# Nanobody variants against a MerR family regulator

The target is a MerR family transcriptional regulator from Bacilli, possibly a single domain of it. The modelled site is mostly helical, with a short loop at one edge.

Target sequence: MHTTDRTIGEAAAHFGLPESTLRYYEKKGLLPGLGRDEAGRRVFSEFHMTLLQVILNLKRTNMPLGSIRQYVEWVVEGEQTTPLRLDMMLKHRQAVLDEIEIMHEALDGIDIKIARYEDRVSGWRKSRTDEENASGEEAAHTSYRKEVHP

Starting nanobody (VHH): EVQLVESGGGLVQPGGSLTLSCAASGFTSDYYMEAWYRQAPGKKRELVAYIMEDKSTNYMDSVKGRFTISRDNAKNSVYLQMNSLRAEDTAVYYCAKTVEKPRGRRRSYQRYWGQGTLVTVSS

This is the structural model for those sequences.
């Protein structure tokens, strides 16, 4: 065991993950060449820690598991696969950018609704205030009714 | 139902040539890349050459200038032309095909393997 190697508990703590998630990643082929110490415990090298950070970024951006596994396999196969990995990452980057734009468009629609509802609420508050000023405060209970629209 | 069938392996003397073929069938998705791997006895399987959909190619250093990968789209086949063969080229050669499938708004990749064909380079 090298002095920079980590146990599964240390690796999990570093990334804020359950140990069971790391065991699952190993089972799915995302952590190739994971060593064992003399007690049979998993050993995470600096390679595995670096690879885990990449895997988490890909998972967070919704790369399918099969694609992440293919990426990892190319990493293990050596430097000659670098053009394949670059092409995959460029395509993934564009897919993420497209999804960000879709989210921005959806947020614009939400903002329109918020503005419309703010105008409605402001109008109800103004109407209640006008009624209180014109007819006294006790009349506000009987005239206080909101309209609801989809 | 998908298949990769290699052929063209055999015994050849040092300095000789062989052409390996890999016929693909049953694939309904566009391919992403096709490759030849090899595994010598007691060694790890290693990537020898690949060709991408855009026809770009790459080779391991020890085979550059001697091996050529090519693809025939009409026959759905990939080839490895091996020239100036050396004893260290002796291995079982495997064809691999990686396909790209849509999965929602993302791409899913899957690699398939052939059964392998033996190349022996011996005096």
């Amino acid at each position: 065991m090298h002095t920079t190697d980590r146990t599964i508990g240390e690796a999990a703590a570093h990334f804020g993950l359950p140990e069971s998630t790391l065991r699952y990643y190993e089972k799915k082929g995302l952590l190739p060449g994971l060593g064992r110490d003399e007690a049979g415990r998993r050993v995470f090298s600096e390679f595995h820690m670096t690879l885990l950070q990449v895997i988490l970024n890909l998972k967070r951006t919704n790369m399918p598991l099969g694609s992440i596994r293919q990426y990892v396999e190319w990493v293990v196969e050596g430097e000659q696969t670098t053009p394949l990995r670059l092409d995959m990452m460029l395509k993934h980057r564009q897919a993420v950018l497209d999804e960000i734009e879709i989210m921005h468009e959806a947020l614009d629609g939400i903002d329109i609704k918020i503005a419309r509802y703010e105008d409605r609420v402001s109008g109800w508050r103004k109407s209640r205030t006008d009624e209180e000023n014109a007819s006294g405060e006790e009349a506000a209970h009987t005239s206080y009714r909101k309209e609801v629209h989809p | 139902e998908v298949q990769l069938v290699e052929s063209g392996g055999g015994l050849v003397q040092p300095g000789g040539s062989l052409t390996l073929s890999c016929a693909a069938s049953g694939f309904t998705s566009d391919y992403y890349m096709e490759a030849w791997y090899r595994q010598a006895p007691g060694k790890k399987r290693e990537l020898v050459a690949y060709i991408m959909e855009d026809k770009s190619t790459n080779y391991m250093d020890s085979v550059k200038g001697r091996f050529t990968i090519s693809r025939d789209n009409a026959k759905n086949s990939v080839y490895l032309q091996m020239n100036s063969l050396r004893a260290e080229d002796t291995a079982v050669y495997y064809c691999a095909k990686t396909v790209e499938k849509p999965r929602g708004r993302r791409r899913s990749y899957q690699r398939y393997w052939g059964q392998g064909t033996l190349v022996t380079v011996s005096s």

Every structure and binding outcome here comes from prediction, not measurement. Residues are numbered sequentially along each chain, not by an antibody scheme. Each trial alters the current lead, the best nanobody so far, and is compared with it.

## CDR3 and CDR1 around target Gln70 and Trp74

Trial 1 makes Y109F in CDR3 and ranks worse than the start. Binder Tyr109 lies against target Ser67, Gln70 and Met88, and its backbone hydrogen-bonds to Ser67. The variant cannot be placed reliably. Only the hydroxyl is removed, which suggests that it matters, though the contacts do not show why.

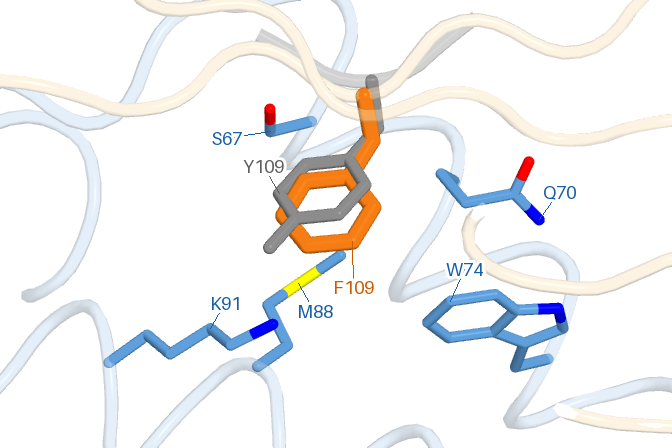
Y109F, with the old side chain gray, the new one orange, and target Ser67, Gln70, Trp74, Met88 and Lys91 blue. Here and below, any dashes link polar atoms that lie close in one sampled model; a bond that most other predictions lack is treated as absent in the text.

Trial 2, M33I in CDR1, ranks better and becomes the current lead. Binder Met33 rests on target Leu84, whereas isoleucine reaches both Leu84 and Trp74. A compact, branched side chain probably fits this hydrophobic patch more snugly. Among other shifts, binder Met52 gains contact with target Pro83, and binder Arg107 no longer sits near the like charge of target Lys91.

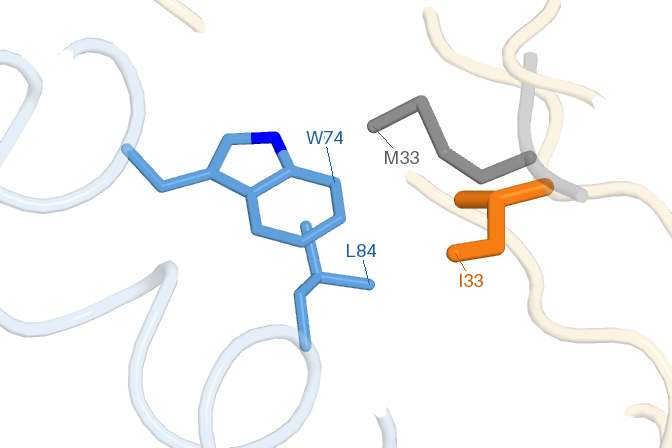
M33I beside target Trp74 and Leu84.

Trial 3 pairs R107Y with R111Q in CDR3, and the model finds binding far less likely. Binder Arg107 only grazes the target, and tyrosine there adds a backbone hydrogen bond to target Ser67. Binder Arg111 lies along target Gln70 and forms salt bridges with Glu73 and Glu77, while glutamine hardly makes contact. The lost bridges are a plausible cause, but this trial does not separate the substitutions.

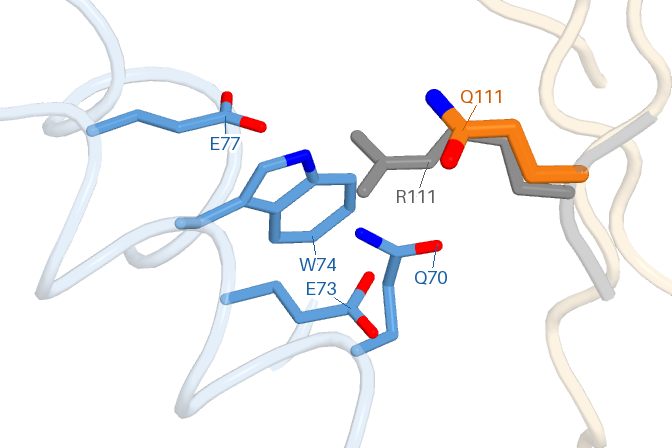
R111Q with target Gln70, Glu73, Trp74 and Glu77.

With Y109R, trial 4 ranks far worse. In the current lead, the Tyr109 ring touches target Trp74 as well as Ser67, Gln70 and Met88. The arginine variant yields no dependable complex, and a flexible, charged chain is probably a poor replacement for a ring on this partly nonpolar surface.

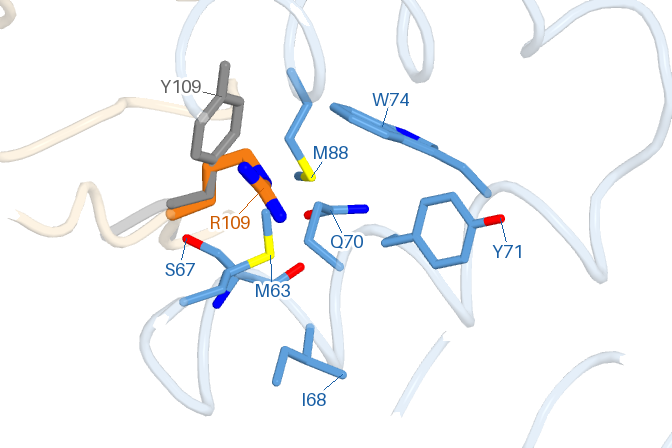
Y109R laid onto the current lead's pose, among target Met63, Ser67, Ile68, Gln70, Tyr71, Trp74 and Met88.

## The target helix from Gln80 to Ala95

Trial 5 introduces E100Y in CDR3 and ranks worse. Binder Glu100 only brushes target Lys91, while tyrosine settles against it. Meanwhile, binder Arg106 loses its hydrogen bond to the target Thr61 backbone and its contact with Asn62. The new packing may not repay those losses and the removal of a negative charge near lysine.

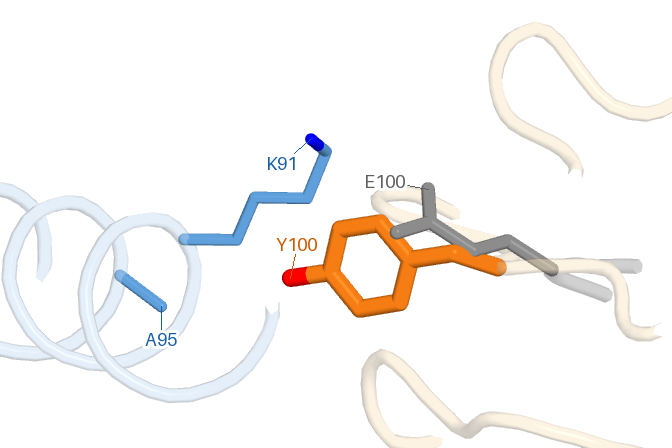
E100Y near target Lys91 and Ala95.

Y50F and M52V, together in CDR2, leave trial 6 far less likely to bind, by the model. Binder Tyr50 hydrogen-bonds to the target Gln80 backbone and leans on Gln80 and Leu84, while binder Met52 covers target Pro83, Leu84 and Asp87. The variant's position is uncertain. Phenylalanine lacks the hydroxyl and valine lacks methionine's reach, so either could be responsible.

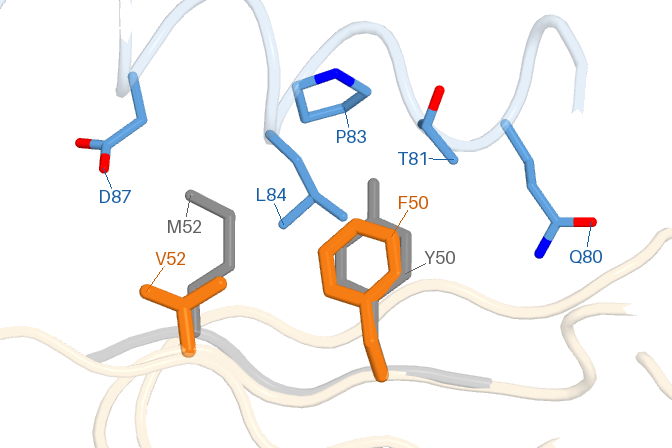
Y50F and M52V laid onto the current lead's pose, with target Gln80, Thr81, Pro83, Leu84 and Asp87.

Trial 7, M52H alone, ranks far worse. Histidine trades methionine's broad packing for a hydrogen bond to target Asp87. Binder Tyr50 also loses its hold on target Gln80, and binder Ile33 parts from target Trp74. A flexible, nonpolar chain seems to suit this spot better than a polar ring.

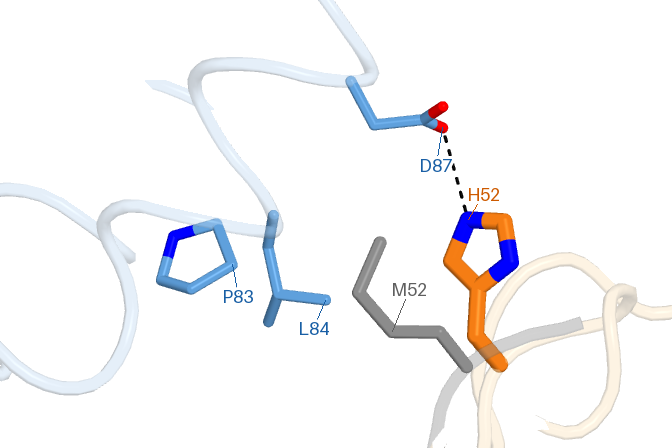
M52H beside target Pro83, Leu84 and Asp87.

## Target Glu73, Glu77 and the neighbouring hydrophobic patch

Trial 8 reverses a charge with R111E and ranks far worse. No reliable complex emerges. Where binder Arg111 pairs with target Glu73 and Glu77, glutamate would be expected to repel both.

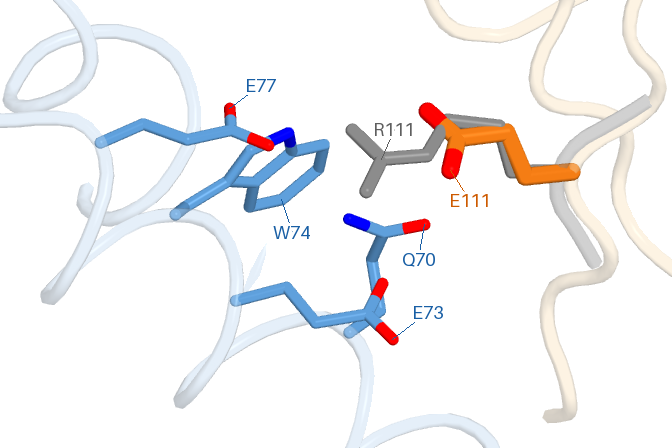
R111E laid onto the current lead's pose, with target Gln70, Glu73, Trp74 and Glu77.

In trial 9, R111Q by itself makes predicted binding far less likely. The model cannot settle on a placement. Glutamine is polar but cannot form arginine's salt bridges, so losing the positive charge appears costly even without repulsion. This substitution could also account for trial 3.

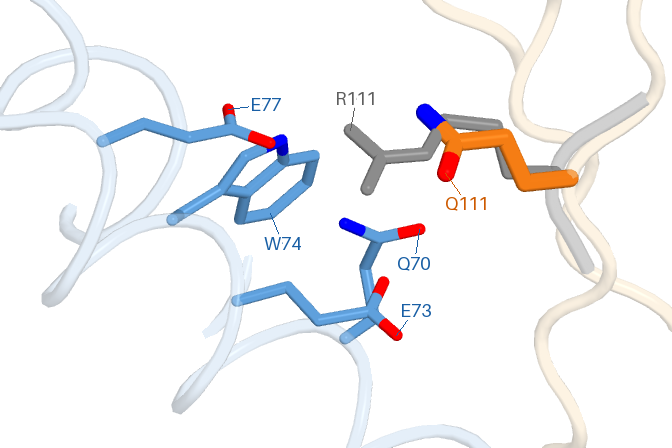
R111Q laid onto the current lead's pose, with target Gln70, Glu73, Trp74 and Glu77.

Trial 10 puts I33Q into CDR1 and ranks far worse. Binder Ile33 sits against target Trp74 and Leu84, and the variant has no trustworthy pose. An amide is probably ill suited to a patch that accepts methionine and favors isoleucine, both nonpolar.

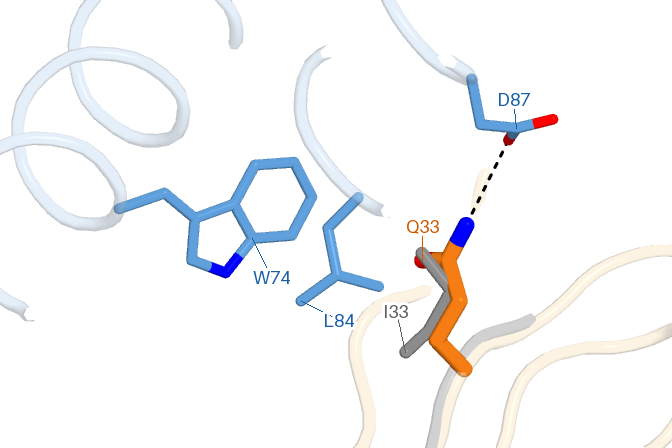
I33Q near target Trp74, Leu84 and Asp87.

Combining Y59F in CDR2 with Y109R, trial 11 ranks worse. Binder residue 59 scarcely touches target Gln80 in either form. Binder Arg109 keeps the backbone bond to target Ser67 and the contact with Met88, and gains a salt bridge to Asp87. However, it loses the ring's packing against target Gln70 and Trp74 and approaches the positive Lys91, which may outweigh the bridge. The contacts do not explain why the drop is smaller than in trial 4.

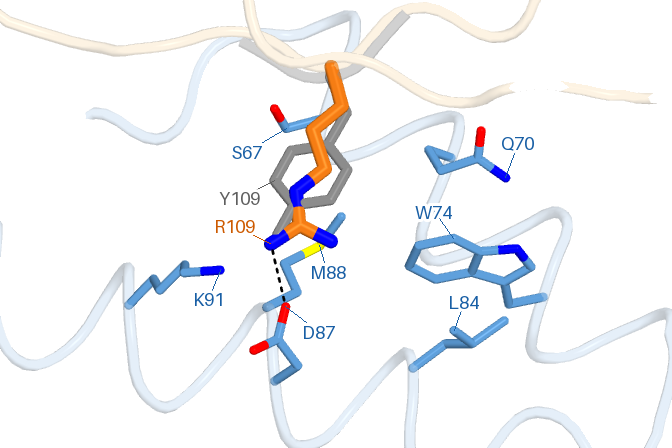
Y109R among target Ser67, Gln70, Trp74, Leu84, Asp87, Met88 and Lys91.

Trial 12 carries Y50T and R111M, and by the model is far less likely to bind. Its placement is unresolved. Threonine is probably too short to reach the target Gln80 backbone, and methionine offers length but no charge to target Glu73 and Glu77. Neither substitution can be blamed alone.

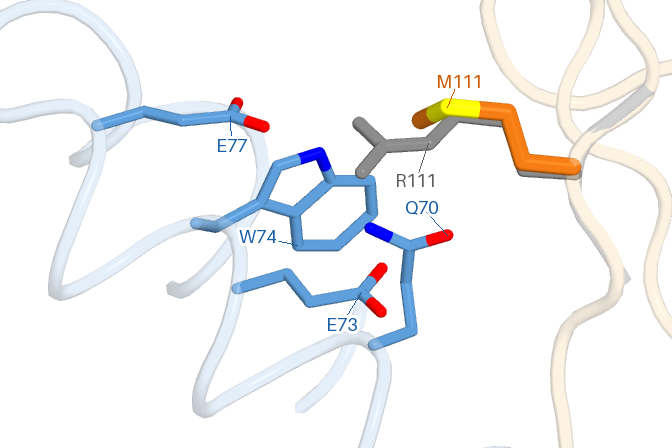
R111M laid onto the current lead's pose, with target Gln70, Glu73, Trp74 and Glu77.

## CDR1 and CDR3, from target Pro64 to Lys91

Trial 13 joins Y32N in CDR1 with S108E in CDR3 and ranks better, so both enter the current lead. Binder residue 32 has no consistent target contact just before or after the change. Binder Ser108 touches target Pro64, and glutamate keeps that contact while reaching Gly66 and hydrogen-bonding to its backbone. The longer reach is a plausible explanation, though neither substitution is tested alone.

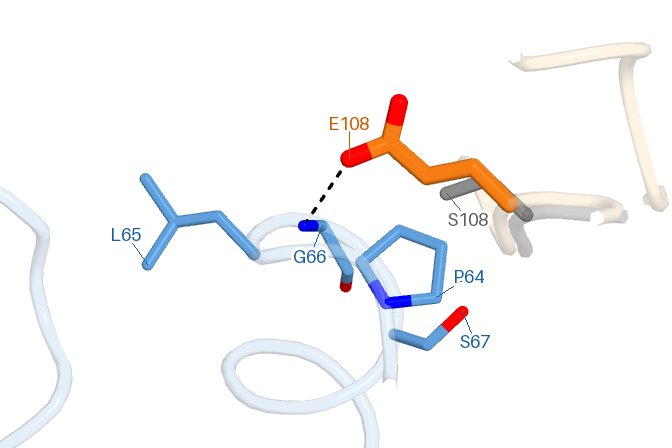
S108E beside target Pro64, Leu65, Gly66 and Ser67.

With Y31I in CDR1 and R111S, trial 14 ranks far worse. Binder Tyr31 hydrogen-bonds to target Asp87 and rests against Lys91. Isoleucine cannot make that bond, serine cannot replace the salt bridges of binder Arg111, and no convincing complex results. The outcome fits the other substitutions at 111, but Y31I may contribute.

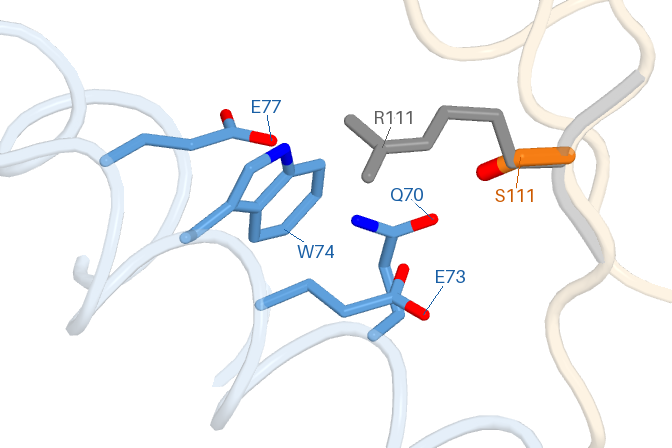
R111S laid onto the current lead's pose, with target Gln70, Glu73, Trp74 and Glu77.

Trial 15, R107Q in CDR3, is more likely to bind by the model and becomes the current lead. Arginine and glutamine both merely skim target Pro64 and Ser67, so their contacts do not explain the gain.

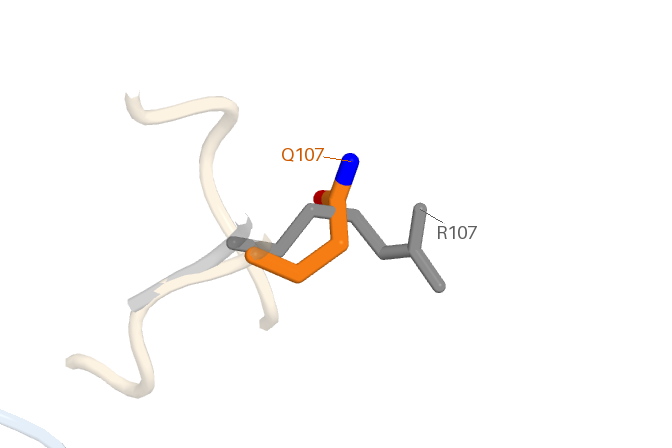
R107Q, with no target residue close enough to be drawn.

## The whole interface

The best design overall comes from trial 15. It carries Y32N, M33I, R107Q and S108E, ranks far better than the start, and has a confidently predicted interface.

Final sequence: EVQLVESGGGLVQPGGSLTLSCAASGFTSDYNIEAWYRQAPGKKRELVAYIMEDKSTNYMDSVKGRFTISRDNAKNSVYLQMNSLRAEDTAVYYCAKTVEKPRGRRQEYQRYWGQGTLVTVSS

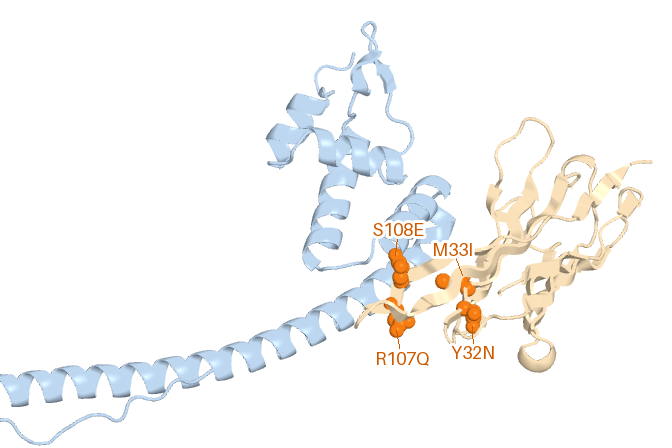
The final complex, with the target pale blue, the binder pale orange and the side chains that differ from the start as orange spheres.

The predictions favor a binder that combines nonpolar packing with matched charge. They prefer isoleucine at binder position 33 against target Trp74 and Leu84, methionine at 52 across target Pro83, Leu84 and Asp87, and tyrosine at 109 against target Gln70, Trp74 and Met88. Arginine at 111 answers target Glu73 and Glu77, and every variant that replaces it ranks far worse.

Polar contacts surround this core in the model. Binder Tyr50 and Glu108 bond to the target backbone at Gln80 and Gly66 respectively, and binder Tyr31 bonds to target Asp87, though these positions are changed only in pairs. Binder Glu100 pairs with target Lys91. Binder Tyr37 and Arg106, never varied, engage target Glu77 and Glu99 respectively. At binder position 107, glutamine is preferred to arginine.

The predictions argue against a neutral or acidic residue at binder position 111, polar replacements at 33 or 52, phenylalanine or arginine at 109, and tyrosine at 100. They also caution against giving up established packing for a single new hydrogen bond or salt bridge.